# Nanobody variants against an RPC82-related helix-turn-helix protein

The target was the RNA polymerase III subunit RPC82-related helix-turn-helix domain-containing protein of Candidatus Bathyarchaeota archaeon.

Target sequence, possibly a single domain: MEQLKKITNMDKVTLALLLEEGKARISDIQFHVTLSRRQIRSALTTLVHQEMVIYETSTANYMLI

Starting nanobody, numbered sequentially along the chain: EVQLVESGGGLVQPGGSLTLSCAASGFSFSAALVAWYRQAPGKKRELVAFIKEDGDTGYMDSVKGRFTISRDNAKNSVYLQMNSLRAEDTAVYYCAAVNRVLPLHSWGQGTLVTVSS

Predicted starting complex, target first:
Amino acid sequence: MEQLKKITNMDKVTLALLLEEGKARISDIQFHVTLSRRQIRSALTTLVHQEMVIYETSTANYMLI
Amino acid sequence: EVQLVESGGGLVQPGGSLTLSCAASGFSFSAALVAWYRQAPGKKRELVAFIKEDGDTGYMDSVKGRFTISRDNAKNSVYLQMNSLRAEDTAVYYCAAVNRVLPLHSWGQGTLVTVSS
């Protein structure tokens, strides 16, 4: 089964967060993507550095701004 | 106030075509990743197609070659042209967007597409 073309791991994680109404844990994102936990975390770390995502320590949620 | 409004859904026969529209207010699509999702009865919501800020697009395999996503920045709108429709395309279609310049995200209320004989 072919994946969507021209889609990066960061794009996949962004679209998964959007599907989760902007807020999700890594485990929630895993249901929507064919990425490993490490790949998801790497993409989220980049999104946080780009100020597109905030990490909430108390809930372990990543949130689209 | 940010709003996304979907329109263009309806009843169509298999093999038919529909164009869905997503119009935004308070939210510029020119700096946004915009996507269409759909949810069929009893099924999980799924990504259908997306268009990136730079114009790059992507589609799920089952709609590739049949659906086309496009953007008209002058009308602050995104379109999903759906051709060769099949019964399995029946779903509520949602538009959603993430702005990367003024970080924010939003969803529409959905528009129903029914493909039936």

All structures and binding effects described here came from computed predictions, not measurements.

## Round 1: tryptophan in place of Ala96

Ala96, in the binder's CDR3, rested against target Leu18. The replacement was expected to weaken the complex greatly, and the starting design remained the incumbent. The variant could not be placed reliably on the target, probably because a large, rigid indole did not fit where a methyl group had been.

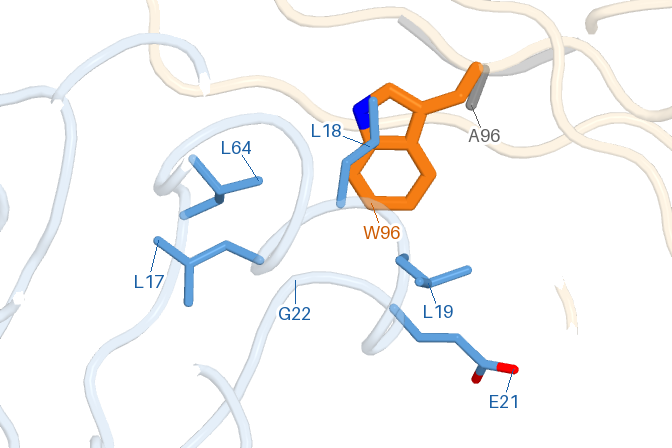
Tryptophan (orange) in place of Ala96 (gray), overlaid on the incumbent's pose, with target residues including Leu18, Leu19 and Leu64 in blue. Each close-up shows one of several predicted models, with close polar atoms joined by dashes; some don't hold up in repeat predictions, and the text doesn't count them.

## Round 2: glutamine in place of Ala35, alanine in place of Thr57

Ala35 in CDR1 grazed target Leu15, while Thr57 in CDR2 had no lasting contact. For this variant, predicted binding deteriorated sharply, and the incumbent stayed. No dependable binding mode emerged. Glutamine may have pushed a longer, polar group against the target's leucines, but neither replacement was tested alone.

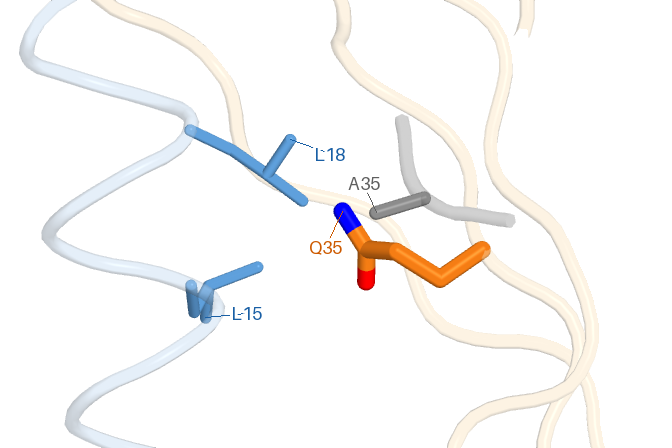
Glutamine in place of Ala35, beside target Leu15 and Leu18.

## Round 3: valine in place of Leu33, leucine in place of Pro103

Leu33 in CDR1 lay against the target helix at Thr14 and Leu15, and Pro103 in CDR3 met target Ile65. The model suggested that the pair hindered recognition, so it was dropped. The variant's placement was uncertain. Valine may have been too short to reach the helix, or losing proline may have loosened CDR3.

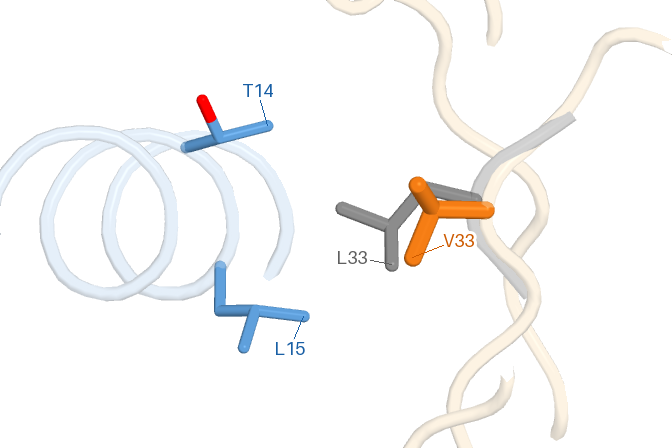
Valine in place of Leu33, overlaid on the incumbent's pose, with target Thr14 and Leu15.

## Round 4: phenylalanine in place of Leu33, tyrosine in place of Gly58, phenylalanine in place of Tyr59

Binder Leu33 touched target Thr14 and Leu15, whereas Gly58 and Tyr59 in CDR2 had no regular partners. Predicted binding was roughly preserved in this mutant, and the incumbent stood. Phe33 kept leucine's contacts, Tyr58 reached target Lys5 and Ile7, and Phe59 stayed off the interface. Position 33 seemed to tolerate a larger hydrophobic group, but the added contacts brought no evident net gain.

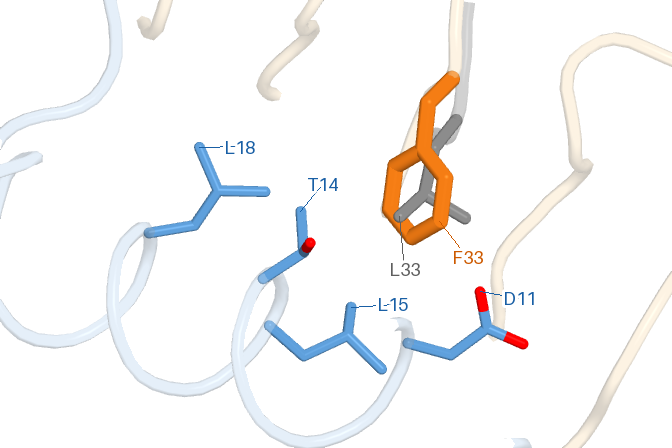
Phenylalanine in place of Leu33, with target Asp11, Thr14, Leu15 and Leu18.

## Round 5: threonine in place of Gly58, valine in place of Ala97

Binder Gly58 made no consistent contact, and Ala97 in CDR3 only brushed target Leu18. The computed effect was unfavorable for binding, and neither replacement was kept. With no trustworthy model of the complex, the cause was unclear, though either beta-branched side chain could have strained a site that had held a small residue.

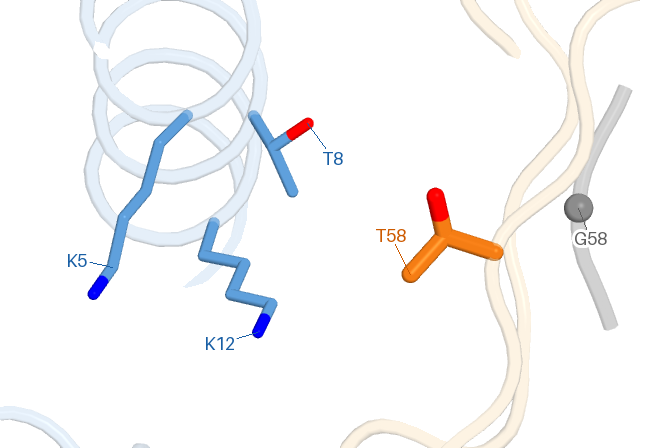
Threonine in place of Gly58, with target Lys5, Thr8 and Lys12.

## Round 6: asparagine in place of Gly58

Binder Gly58, which lacked a target partner, was now replaced alone. Predicted binding held about steady, and the incumbent remained. Asn58 grazed target Ile7. Binder Leu33 traded target Thr14 for Asp11, and binder Lys52 gained contact with target Ile7 and a hydrogen bond to the backbone of target Lys6. Glycine therefore seemed dispensable here, although replacing it offered little.

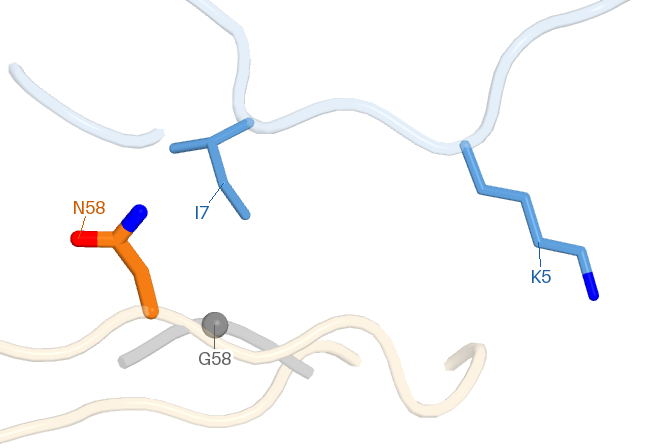
Asparagine in place of Gly58, near target Lys5 and Ile7.

## Round 7: proline in place of both Leu33 and Thr57

Binder Leu33 covered target Thr14 and Leu15, while binder Thr57 sat outside the interface. The two prolines were expected to weaken the complex and were discarded. The prediction settled on no clear arrangement. Proline restricts the backbone and removes its amide hydrogen, so either replacement could have distorted the binding face.

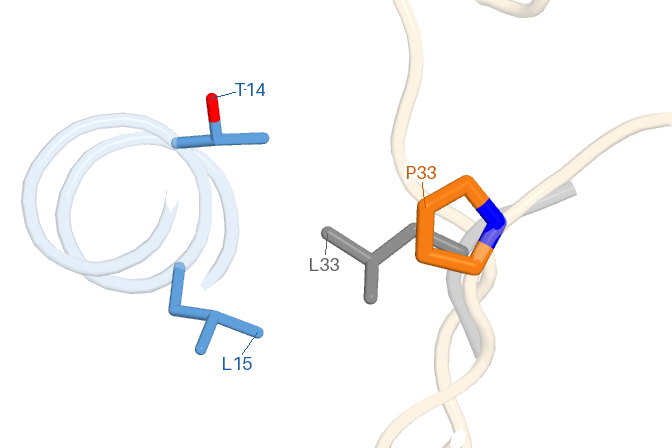
Proline in place of Leu33, overlaid on the incumbent's pose, with target Thr14 and Leu15.

## Round 8: aspartate in place of Ala31

Ala31 in CDR1 had no persistent contact with the target. For this variant, predicted binding improved, and it became the incumbent. Asp31 found no target partner either, though binder Lys52 gained a hydrogen bond to the backbone of target Lys6. That bond had also appeared in round 6 without benefit, so the contacts did not explain the gain.

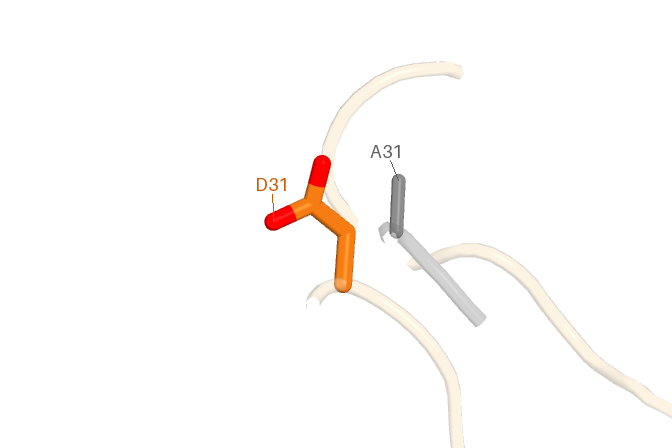
Aspartate in place of Ala31, with no target residue close enough to draw.

## Round 9: leucine in place of Phe50, isoleucine in place of Asn99, methionine in place of His105

Phe50 in CDR2 pressed against target Ile7 and Leu15. In CDR3, Asn99 skimmed target Met52, while His105 lay on target Leu18 and Leu64 and hydrogen-bonded to the backbone of target Ile65. The model suggested that the set severely hindered recognition, and it was rejected. No reliable complex was obtained. Losing two interface rings, along with histidine's hydrogen-bonding ability, was a plausible cause, but the effects could not be separated.

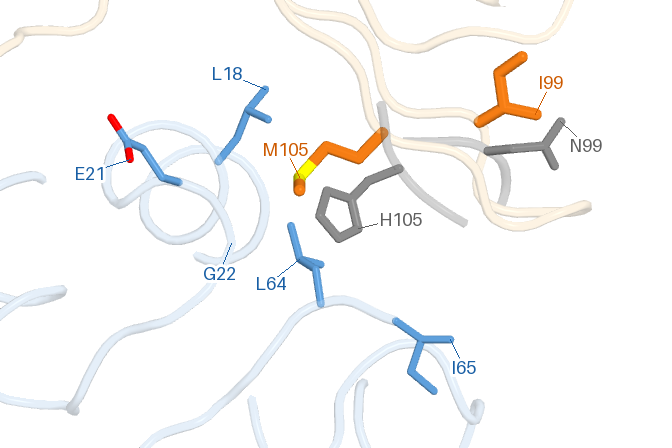
Methionine in place of His105 and isoleucine in place of Asn99, with target residues including Leu18, Leu64 and Ile65.

## Round 10: valine in place of Phe50, arginine in place of Ala96

Binder Phe50 contacted target Ile7 and Leu15, and binder Ala96 contacted target Leu18. Predicted binding was diminished in this mutant, so the incumbent stayed. Both new residues kept those partners, but other contacts shifted, and binder Arg100 lost its salt bridge to target Asp11. Flexible arginine may have fitted only by displacing the binder, and valine offered less hydrophobic surface than phenylalanine.

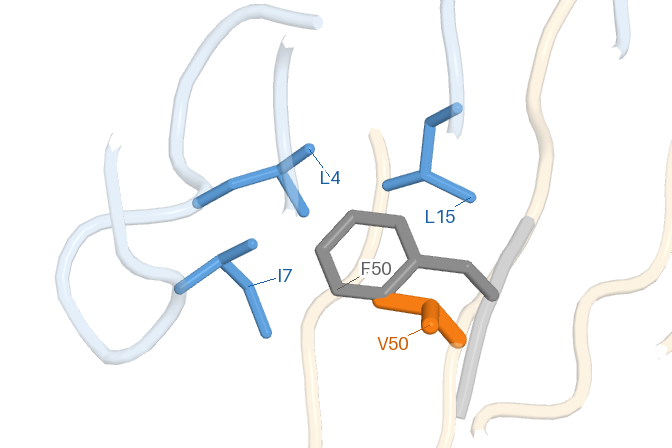
Valine in place of Phe50, with target Leu4, Ile7 and Leu15.

## Round 11: lysine in place of Arg100

Arg100 in CDR3 formed a salt bridge with target Asp11 and leaned on target Met52. The modelled effect on binding was unfavorable, and arginine was retained. Lys100 kept both interactions, but binder Arg45, Lys52 and Pro103 lost, respectively, a salt bridge to target Glu21, a hydrogen bond to target Lys6 and contact with target Met52. Charge alone seemed insufficient, and arginine's longer reach may have seated the binder better.

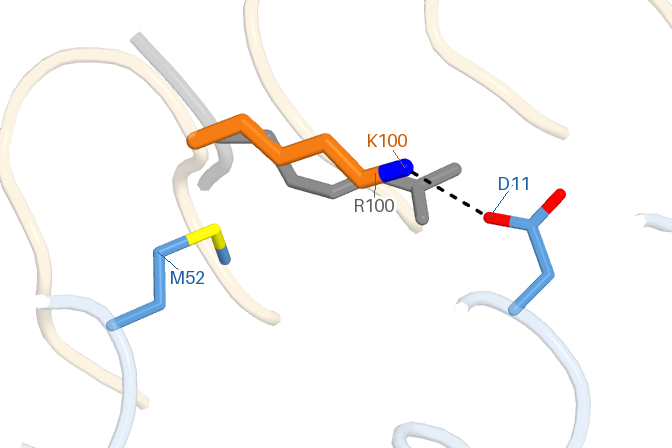
Lysine in place of Arg100, with target Asp11 and Met52.

## Round 12: threonine in place of Ser28, tryptophan in place of His105

Ser28 in CDR1 had no stable contact, while binder His105 touched target Leu18 and Leu64 and bonded to the backbone of target Ile65. The predicted verdict was improved binding, and both replacements joined Asp31 in the incumbent. Trp105 spread across target Leu18, Glu21, Gly22 and Leu64 and hydrogen-bonded to the Leu64 backbone. Thr28 remained off the interface, making the broader ring the likelier contributor, though it was not tested alone.

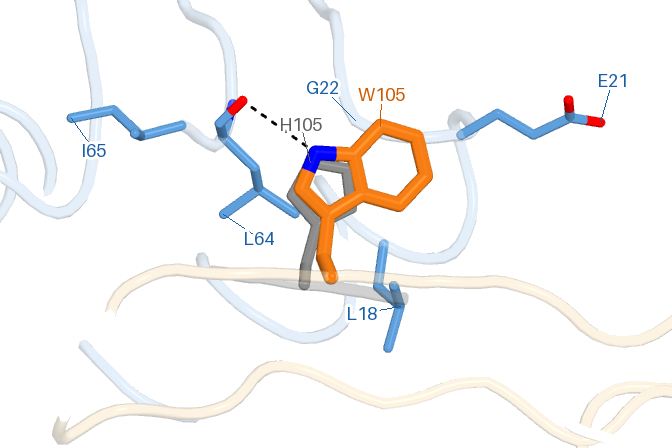
Tryptophan in place of His105, with target Leu18, Glu21, Gly22, Leu64 and Ile65.

## Round 13: valine in place of Leu33, asparagine in place of Asp56

Binder Leu33 sat against target Thr14 and Leu15, and Asp56 in CDR2 lightly contacted target Lys5 and Lys6. The pair was expected to weaken the complex greatly and was set aside. The binder's position was left unresolved. Valine at 33 had now featured in two setbacks, but removing a negative charge near two lysines could also have mattered.

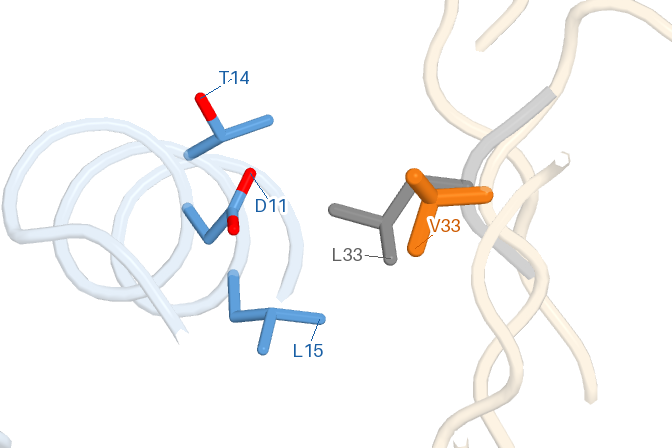
Valine in place of Leu33, overlaid on the incumbent's pose, with target Asp11, Thr14 and Leu15.

## Round 14: isoleucine in place of Ala96, serine in place of Ala97, isoleucine in place of Leu104

In CDR3, Ala96 rested on target Leu18, Ala97 grazed the same residue, and Leu104 brushed target Ile65. For this variant, modelled binding deteriorated steeply, and the incumbent held. No convincing bound structure emerged. Crowding at position 96 would agree with round 1, although the other replacements may have contributed.

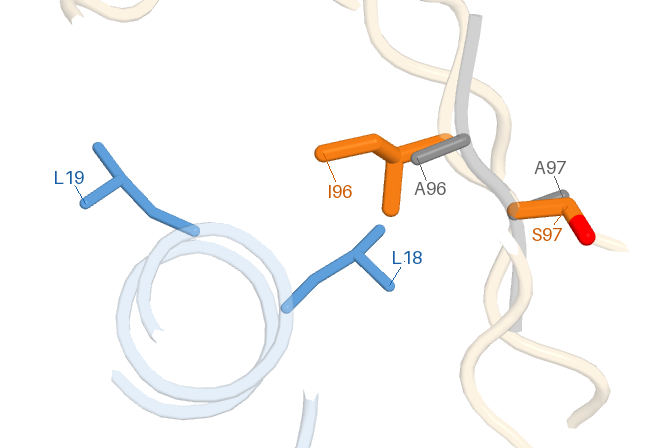
Isoleucine in place of Ala96 and serine in place of Ala97, overlaid on the incumbent's pose, with target Leu18 and Leu19.

## Round 15: lysine in place of Pro103

Binder Pro103 nestled against target Met52 and Ile65. The model suggested that lysine strongly hindered recognition, so proline stayed. On the target, Lys103 kept Met52, formed a salt bridge with Glu51 and hydrogen-bonded to the Gln50 backbone, but lost Ile65. The new polar bonds apparently could not make up for proline's compact nonpolar surface or its restraint of the loop.

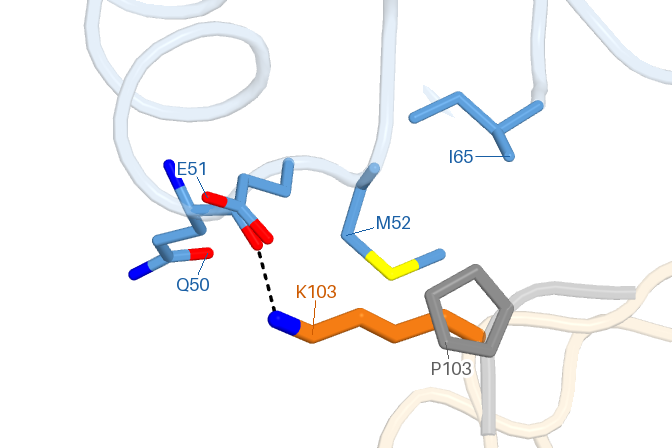
Lysine in place of Pro103, with target Gln50, Glu51, Met52 and Ile65.

## Round 16: valine in place of Asp56, tyrosine in place of Val98, asparagine in place of Trp105

Binder Asp56 skimmed target Lys5 and Lys6, and Val98 in CDR3 met target Thr14, Leu18 and Leu64. Binder Trp105 covered target Leu18, Glu21, Gly22 and Leu64. Predicted binding was greatly diminished in this mutant, which was dropped.

Tyr98 hydrogen-bonded to the backbone of target Met52 and kept Leu64, but lost Thr14 and Leu18. Asn105 and Val56 made only glancing contacts. Poorer coverage of target Leu18 probably contributed to the decline.

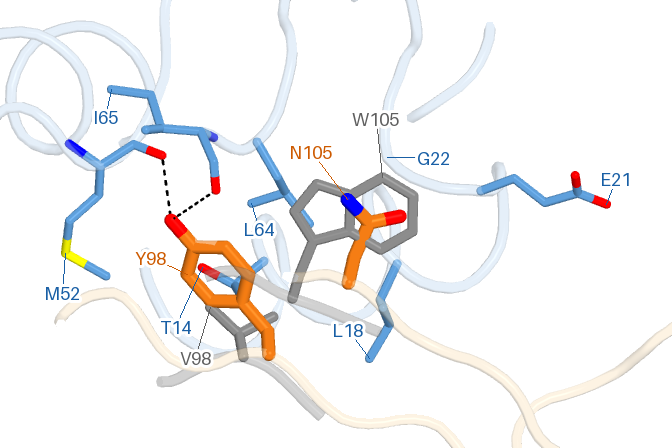
Tyrosine in place of Val98 and asparagine in place of Trp105, with target residues including Thr14, Leu18, Met52 and Leu64.

## Round 17: leucine in place of Lys52, serine in place of Leu104, histidine in place of Trp105

Lys52 in CDR2 formed a salt bridge with target Asp11 and bonded to the backbone of target Lys6. Binder Leu104 grazed target Ile65, and binder Trp105 spanned target Leu18, Glu21, Gly22 and Leu64. The computed effect was favorable for binding, and all three replacements entered the incumbent.

Leu52 touched target Asp11 without the charge pairing, and Ser104 still grazed target Ile65. The restored His105 lay on target Leu18, Gly22 and Leu64 and regained its hydrogen bonds to the Ile65 backbone. Binder Asp54 reached target Lys5, and binder Arg45 regained target Leu19. These gains may have outweighed lysine's lost bonds, but no single replacement could be credited.

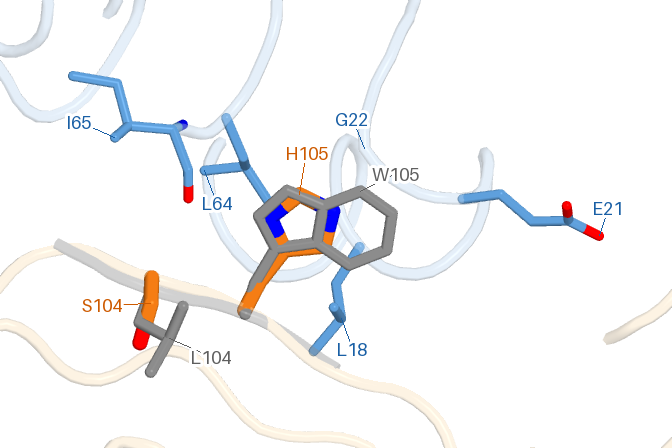
Histidine in place of Trp105 and serine in place of Leu104, with target residues including Leu18, Leu64 and Ile65.

## The final design and what the predictions favored

The round 17 variant was the best overall, with a confidently modelled interface and far better predicted binding than the start. It differed from the starting binder by Thr28, Asp31, Leu52 and Ser104.

Final sequence: EVQLVESGGGLVQPGGSLTLSCAASGFTFSDALVAWYRQAPGKKRELVAFILEDGDTGYMDSVKGRFTISRDNAKNSVYLQMNSLRAEDTAVYYCAAVNRVLPSHSWGQGTLVTVSS

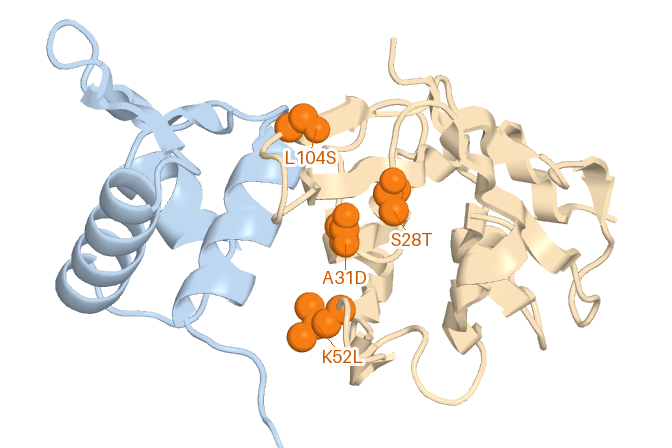
The whole final complex, with the target pale blue, the binder pale orange and side chains that differ from the start as orange spheres.

The predictions favored a close-fitting hydrophobic cover over target Leu15, Leu18 and Leu19. The binder's framework supplied Tyr37, Leu47 and Trp107, none of which was varied. The favored binders also had alanine at 96, valine at 98, phenylalanine at 50 and a sizeable hydrophobic residue at 33, either leucine or phenylalanine. Near target Met52, Leu64 and Ile65, they had proline at 103 and a hydrogen-bonding ring, histidine or tryptophan, at 105.

Salt bridges bordered this patch, pairing binder Arg100, Arg45 and Asp54 with target Asp11, Glu21 and Lys5, respectively. Arginine was preferred to lysine at binder position 100, whereas position 52 did not need a charge.

The clearest things to avoid in the binder, each predicted to weaken binding by itself, were tryptophan at 96 and lysine at 100 or 103. Combined replacements also cast doubt on other large residues at 96, valine or proline at 33, glutamine at 35, tyrosine at 98 and loss of the ring at 50 or 105.